Nanobody mutations against an Oceanispirochaeta STAS domain-containing protein

An aspartate on a helix of the target, a STAS domain-containing protein from Oceanispirochaeta, sat in a cluster of hydrogen bonds from the starting nanobody's CDR2. All structures and binding changes described here were computed, and none was measured in the lab.

Target sequence: MPPKKQEVLELSGNLDIRQAEDLHETLKKLSSGKTNIVLDFSKAEDIDFAIVQLLFSFKKSLADQKRKLIFKDVNEKVESKIILCDFKSLLQEN

Starting nanobody: QVQLVESGGGLVQAGGSLRLSCAASGSIFSNYLMGWYRQAPGKQRDFLAVISTGGLKVYADSVKGRFTISRDNAKNTAYLQMNSLKVEDTAVYYCAAAYRGDFEFQYWGQGTQVTVSS

Structure prediction before any mutation:
Amino acid sequence: MPPKKQEVLELSGNLDIRQAEDLHETLKKLSSGKTNIVLDFSKAEDIDFAIVQLLFSFKKSLADQKRKLIFKDVNEKVESKIILCDFKSLLQEN
Amino acid sequence: QVQLVESGGGLVQAGGSLRLSCAASGSIFSNYLMGWYRQAPGKQRDFLAVISTGGLKVYADSVKGRFTISRDNAKNTAYLQMNSLKVEDTAVYYCAAAYRGDFEFQYWGQGTQVTVSS
Repeated sequence: MPPKKQEVLELSGNLDIRQAEDLHETLKKLSSGKTNIVLDFSKAEDIDFAIVQLLFSFKKSLADQKRKLIFKDVNEKVESKIILCDFKSLLQEN
Repeated sequence: QVQLVESGGGLVQAGGSLRLSCAASGSIFSNYLMGWYRQAPGKQRDFLAVISTGGLKVYADSVKGRFTISRDNAKNTAYLQMNSLKVEDTAVYYCAAAYRGDFEFQYWGQGTQVTVSS
């Protein structure tokens, strides 16, 4: 059996509202594919909560397709905001 | 209508580097995602990389770290920098373009041959 294929989305700089439309369109294109997705944060400096929410919506979309979203090389600043957003999402459960 | 022309292919020894260029004409380049694919004889066309209109880069895991996609909107050109080339990278390399928001690439170049010798 051939090995599972992965595609890597490289994220860089300060991830904020200025990139949101382009990122959303890119994630939609990736969602229509078949591979697991790696988010490479090695060049990312910071992230705002709107972008984290967008990434979590994407994660849910992939999970519905039995596809994984993998977070790679996340720095402490970005990690703290991801953790805070994840906690907030749990509090908003139906 | 968008026309795409690849250049920069050729013969290179394993471990070497090549930079492919894709010159676009006939439409507003900044509204297009640009991608690179390759096809070896007897194999399906493989995705390598895509760069969004805003510069987001997506790579096939198999080439991440060796290949770098980039674009220069002022020159209507996309690039693929290929380092640490291997014999298995031998293929015809194609540039592709998709209008933002579309799921499929609509425009394709003629391809450029890359041959990596041991």

Numbering runs sequentially along each chain rather than by an antibody scheme. The aspartate was target Asp22, held by binder Ser52, Thr53 and the backbone of Gly54. Binder Lys57, Tyr59 and Asp61 paired backbone to backbone with the target strand at Glu10, Val8 and Gln6, while CDR3 lay against the helix near Lys29. Each step placed one mutation in the template, the best design up to that point.

Step 1. Binder tyrosine 59, in CDR2, was mutated to asparagine. Its backbone had hydrogen-bonded to that of target Val8. In this variant, predicted recognition of the target was far poorer than in the template. No reliable pose emerged. Asparagine has the same backbone groups, but its weak preference for strands may have loosened the pairing.

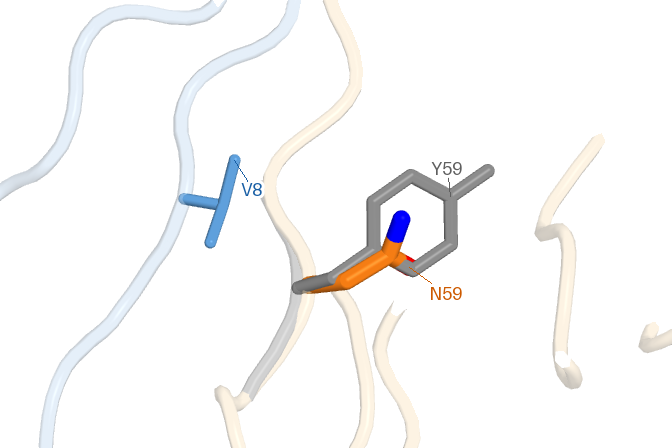
Tyrosine 59 to asparagine near target Val8, overlaid on the template's pose, with the old side chain gray, the new one orange and target residues blue. Each close-up shows one of several predicted models, with close polar atoms joined by dashes; the text goes by what most predictions agree on, which may be fewer bonds.

Step 2. Serine 52 to aspartate changed a CDR2 residue that had hydrogen-bonded to target Asp22. From what the model said, this likely diminished binding greatly. The nanobody could not be placed with confidence, probably because a hydrogen-bond donor had given way to a carboxylate facing another carboxylate.

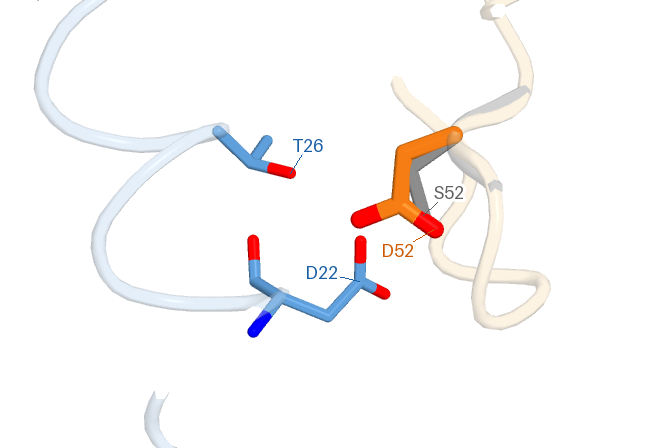
Serine 52 to aspartate near target Asp22 and Thr26, overlaid on the template's pose.

Step 3. Valine 58 to arginine replaced a CDR2 side chain that had rested on target Leu9 and Leu30. The predicted outcome, with the template as the point of comparison, was a loss. The nanobody took a different pose, with Arg58 against target Ile83 and Leu84 and hydrogen-bonded to the Leu84 backbone. The original leucine patch presumably could not accommodate a long, charged side chain.

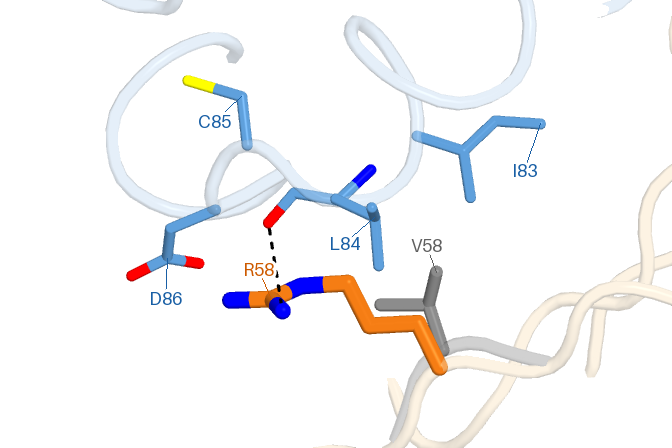
Valine 58 to arginine near target Ile83 and Leu84, with the template overlaid on the variant's pose.

Step 4. Glutamate 104, a CDR3 residue that had only grazed target Lys29, was mutated to lysine. The model indicated severely impaired binding and offered no dependable pose. So light a contact explained little, although the charge reversal may have set the loop against target Lys28 and Lys29.

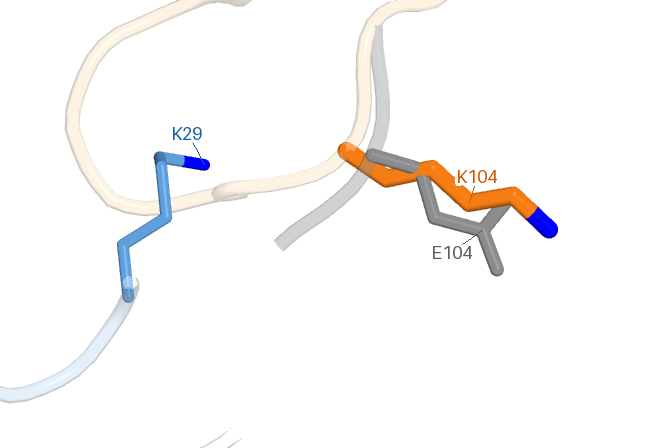
Glutamate 104 to lysine near target Lys29, overlaid on the template's pose.

Step 5. Tyrosine 59 to arginine returned to the CDR2 position paired with the backbone of target Val8. The modelled complex showed improved binding, and this variant became the template. Arg59 kept the pairing, packed on Val8 and formed a salt bridge with target Glu10. Binder Lys64 meanwhile lost its contact with Val8 and its salt bridges to target Glu10 and Asp40. Arginine seemed to do a similar job from a better-anchored position.

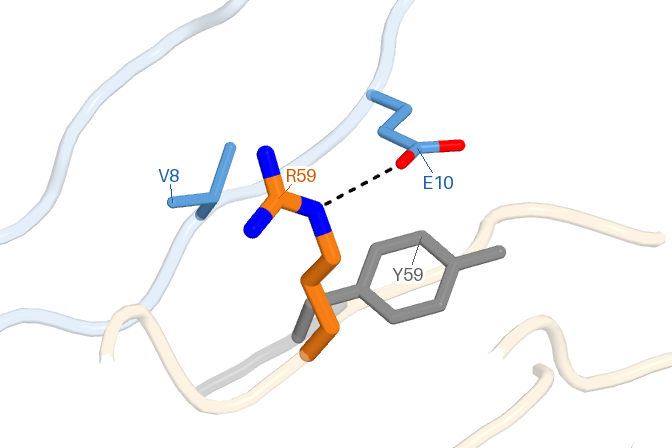
Tyrosine 59 to arginine beside target Val8 and Glu10.

Step 6. Arginine 100 to threonine altered a CDR3 residue in marginal contact with target Glu21 and Glu25. Following the mutation, predicted binding was sharply reduced, and the model settled on no pose. Arginine's positive charge may have complemented this acidic end of the helix even without close contact.

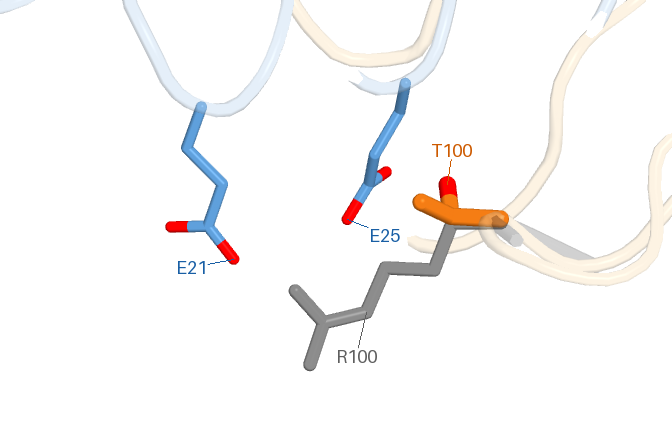
Arginine 100 to threonine near target Glu21 and Glu25, overlaid on the template's pose.

Step 7. Glycine 101, which had brushed target Glu25 from CDR3, was mutated to aspartate. Predicted recognition was about equal to that of the template, which was retained. Asp101 sat near the like charge of Glu25. New salt bridges from binder Asp46 to target Lys5 and binder Arg59 to target Asp40, plus a backbone hydrogen bond from binder Phe103 to target Ser32, may have offset the repulsion.

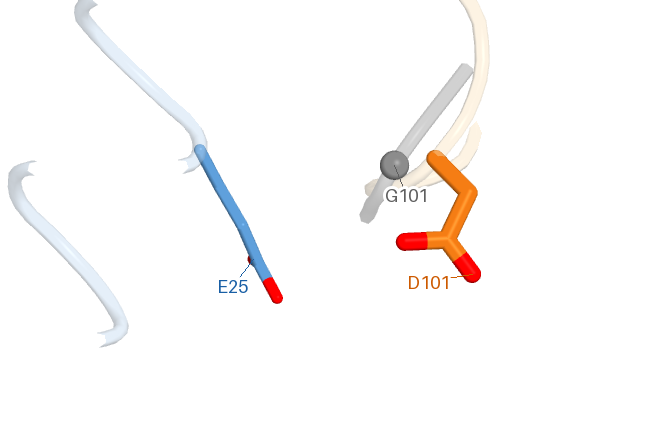
Glycine 101 to aspartate beside target Glu25.

Step 8. Phenylalanine 103 to tyrosine added a hydroxyl to a CDR3 residue that had packed on target Lys28 and Ser32 and made a backbone hydrogen bond to Lys29. According to the model, this likely enhanced binding, and it was carried forward. Tyr103 kept the Lys28 and Lys29 contacts but no longer packed on Ser32. The contacts did not explain the gain, though a more polar ring may have suited these polar neighbors.

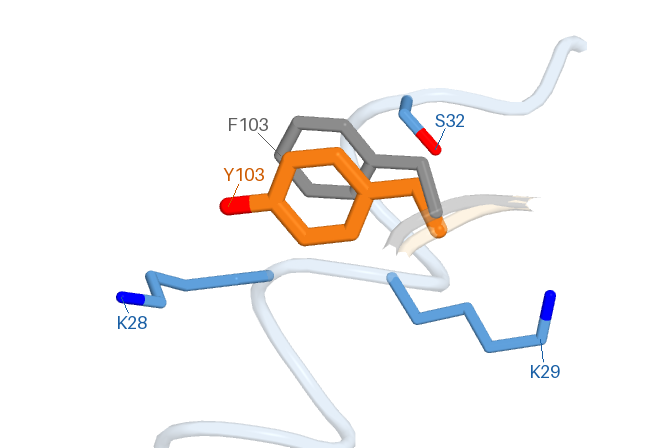
Phenylalanine 103 to tyrosine beside target Lys28, Lys29 and Ser32.

Step 9. Valine 58 to lysine again replaced the CDR2 residue lying on target Leu9 and Leu30. Against the template, the computed outcome was a large loss. The pose changed, leaving Lys58 on target Phe87. As with arginine, a long, charged side chain seemed incompatible with the leucine patch.

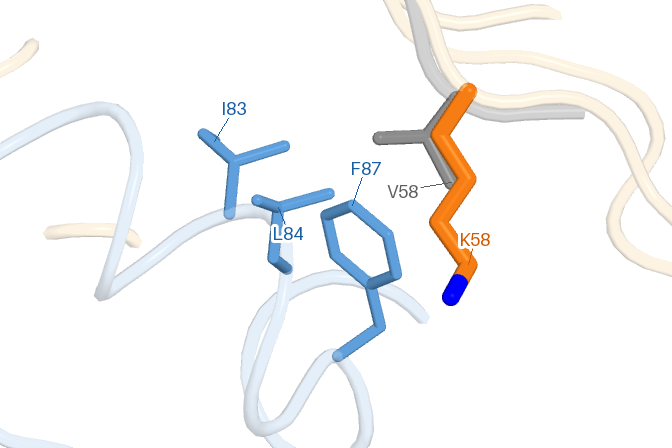
Valine 58 to lysine near target Ile83, Leu84 and Phe87, with the template overlaid on the variant's pose.

Step 10. Phenylalanine 105, a CDR3 residue with no consistent target contact, was mutated to asparagine. The model's verdict was greatly impaired binding, without a trustworthy pose. No lost contact accounted for this, but the ring may have supported the shape of the loop.

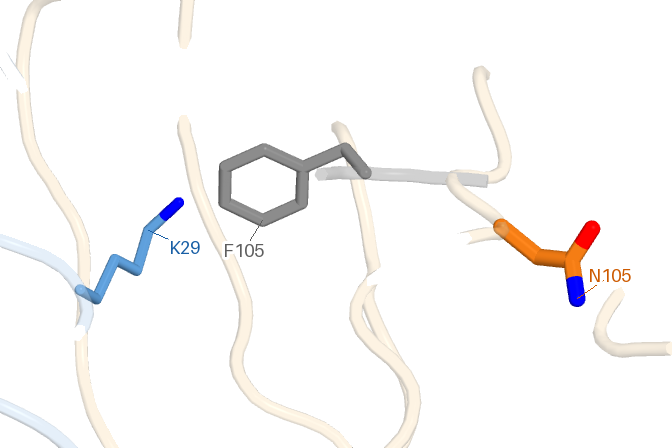
Phenylalanine 105 to asparagine near target Lys29, overlaid on the template's pose.

Step 11. Phenylalanine 105 to tyrosine revisited that CDR3 position, which still lacked a lasting target contact. The modelled complex showed essentially unchanged binding, so the template stood. Tyr105 lay against target Lys29, and binder Asp46 gained a salt bridge to target Lys5. Together with the asparagine result, this suggested that the ring mattered and the hydroxyl did not.

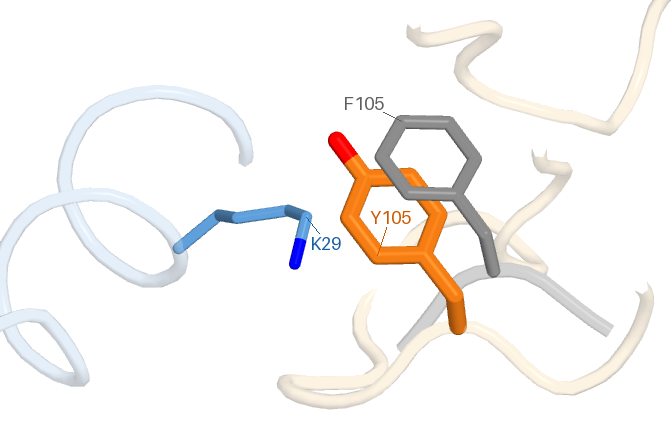
Phenylalanine 105 to tyrosine beside target Lys29.

Step 12. Serine 52 to glutamate replaced the CDR2 hydroxyl bonded to target Asp22. Predicted binding was then heavily reduced, and no convincing pose was found. Both acids tried here had fared alike, consistent with repulsion from Asp22, although crowding could also have contributed.

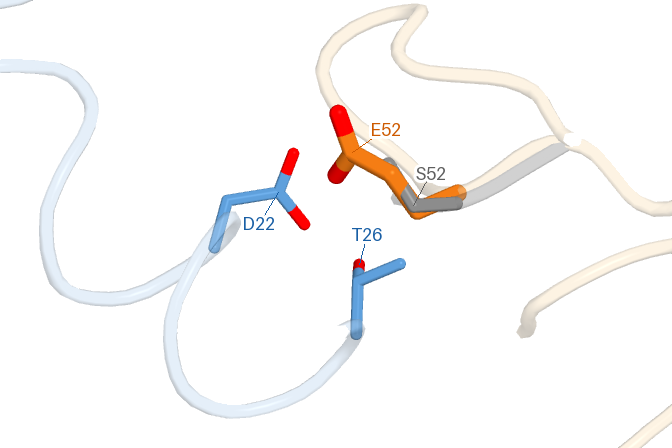
Serine 52 to glutamate near target Asp22 and Thr26, overlaid on the template's pose.

Step 13. Arginine 59, in CDR2, was mutated to lysine. It had paired with and packed on target Val8, formed a salt bridge with Glu10, and lain near the like charge of target Lys72. Predicted recognition was much poorer than in the template, and the pose was uncertain. Positive charge alone appeared insufficient. Arginine and the original tyrosine both carry a large, flat group at a reach that lysine and asparagine could not imitate, which may have mattered.

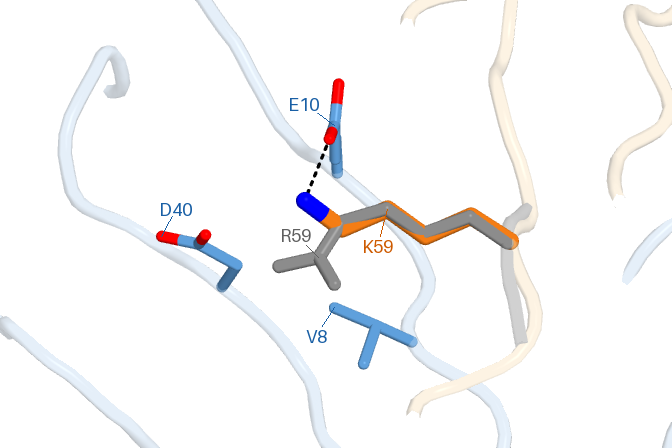
Arginine 59 to lysine near target Val8, Glu10 and Asp40, overlaid on the template's pose.

Step 14. Leucine 33 to phenylalanine enlarged a CDR1 residue that had leaned on target Lys29. By the model's account, this likely strengthened binding, and the variant became the template. Phe33 spanned target Glu25, Thr26 and Lys29. Binder Arg100 also came to pack on Glu25, and binder Tyr103 gained a backbone hydrogen bond to target Ser32. The broader ring probably covered the nonpolar parts of the helix side chains more fully.

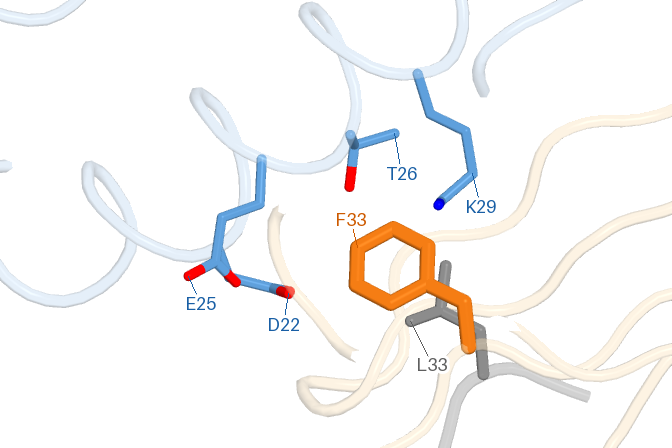
Leucine 33 to phenylalanine beside target Glu25, Thr26 and Lys29.

Step 15. Aspartate 102, at the fringe of target Lys29 in CDR3, was mutated to glutamine. The predicted outcome relative to the template was a wash, and the mutation was not kept. Gln102 was just as peripheral, and binder Tyr103 lost its backbone hydrogen bond to target Ser32. The negative charge here apparently contributed little.

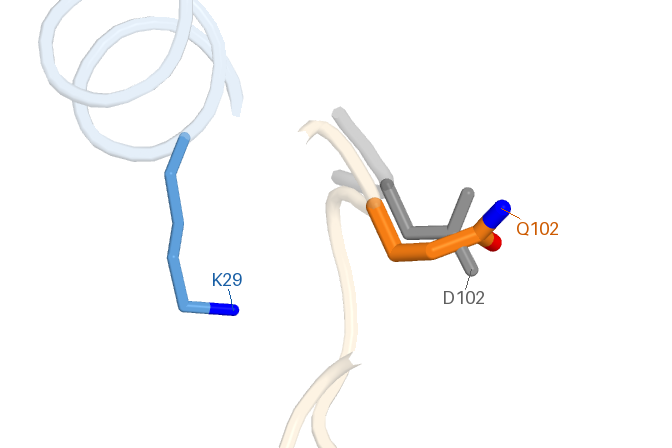
Aspartate 102 to glutamine beside target Lys29.

Step 16. Leucine 56 to valine shortened a CDR2 side chain that had packed on target Asp22 and Leu23. The model reported strongly impaired binding. Val56 touched target Thr26 instead, while binder Tyr103 lost its bond to target Ser32 and binder Phe105 lost a contact it had by then made with target Lys29. Valine was probably too short to reach Leu23.

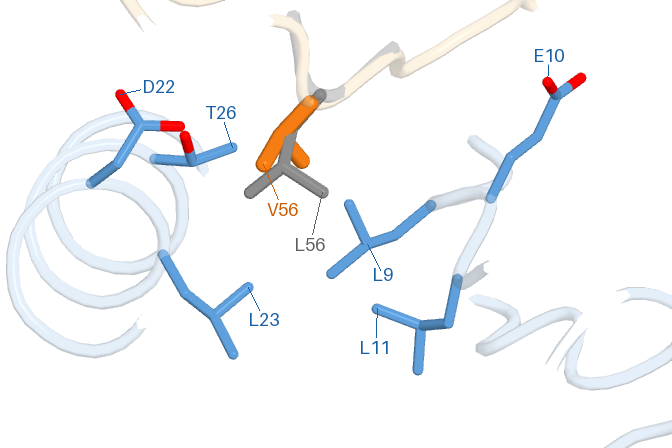
Leucine 56 to valine near target Leu9, Asp22, Leu23 and Thr26.

Step 17. Valine 58 to leucine lengthened the CDR2 side chain seated on target Leu9 and Leu30. The modelled complex showed badly impaired binding. Leu58 kept both contacts and added target Glu7, but binder Arg59 lay close to target Lys72 and the bond from binder Tyr103 to target Ser32 disappeared. All the replacements tried were longer than valine and lacked its strand-favoring beta branch, so shape seemed to count as well as hydrophobicity.

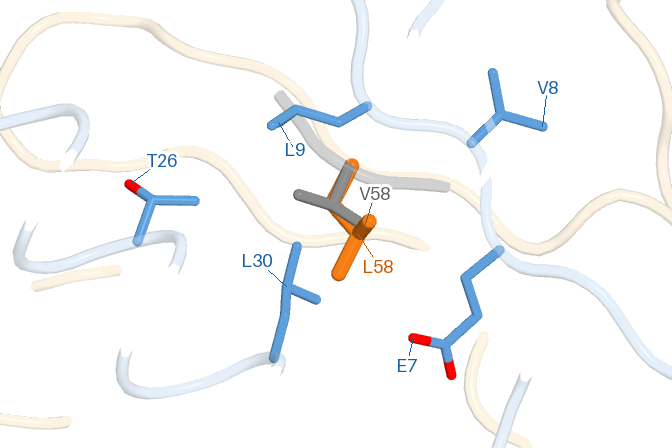
Valine 58 to leucine beside target Glu7, Leu9 and Leu30.

Step 18. Phenylalanine 33 to histidine changed the CDR1 ring covering target Glu25, Thr26 and Lys29. Following the mutation, predicted binding was greatly reduced. His33 traded that packing for a hydrogen bond to Glu25. Binder Gly101 gained a backbone bond to Glu25, binder Tyr103 packed on Lys29, and binder Arg59 approached target Lys72. Binder Thr53, Arg100 and Tyr103 lost their respective contacts with target Asp22, Glu25 and Ser32. The new polar bonds apparently could not replace the nonpolar cover given by phenylalanine or, less fully, leucine.

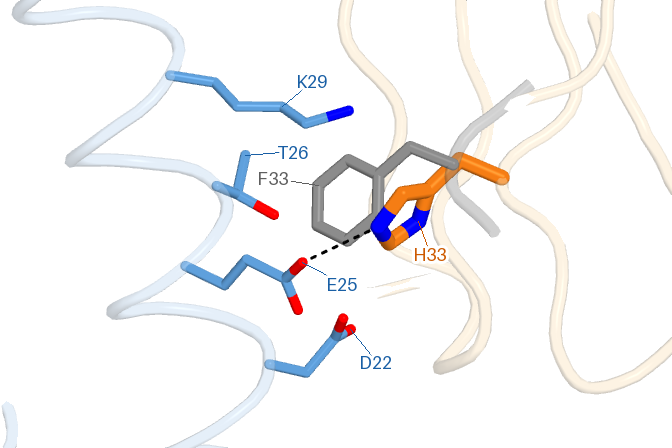
Phenylalanine 33 to histidine beside target Asp22, Glu25, Thr26 and Lys29.

The best design came from step 14 and combined tyrosine 59 to arginine, phenylalanine 103 to tyrosine and leucine 33 to phenylalanine. It was predicted to bind far better than the starting nanobody, with a confidently modelled interface.

Final nanobody: QVQLVESGGGLVQAGGSLRLSCAASGSIFSNYFMGWYRQAPGKQRDFLAVISTGGLKVRADSVKGRFTISRDNAKNTAYLQMNSLKVEDTAVYYCAAAYRGDYEFQYWGQGTQVTVSS

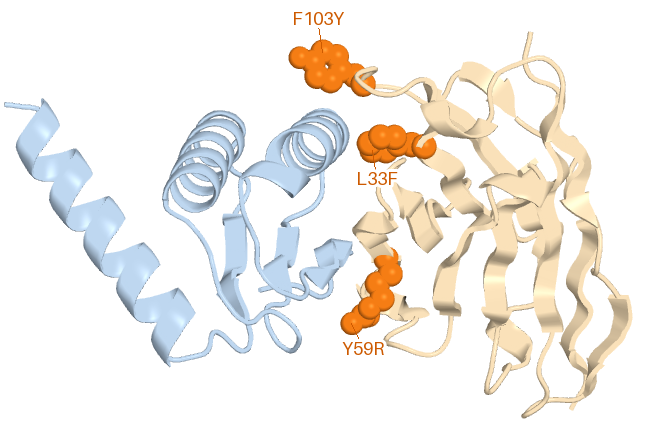
The whole final complex, with the target pale blue, the binder pale orange and the side chains that differ from the start as orange spheres.

The predictions favored a binder that gripped the target's strand and helix together. Along the strand, that meant backbone pairing from binder positions 57, 59 and 61, with arginine at 59 reaching target Glu10. Between strand and helix, it meant closely sized hydrophobic residues: binder Val58 on target Leu9 and Leu30, and binder Leu56 on target Leu23. Target Asp22 was best met by small, neutral hydrogen-bond donors at binder positions 52 to 54. Further along the helix, the model favored phenylalanine at binder position 33, arginine at 100 against target Glu25, tyrosine at 103 on target Lys28 and Ser32, glutamate at 104 and an aromatic ring at 105. Positions 101 and 102 tolerated the mutations tried.

The predictions argued against acids at binder position 52, a shorter side chain at 56, longer or charged ones at 58, asparagine or lysine at 59, and a polar ring at 33. They also disfavored removing the charge at 100, reversing it at 104 or dropping the ring at 105, however slight the contacts of those residues had looked.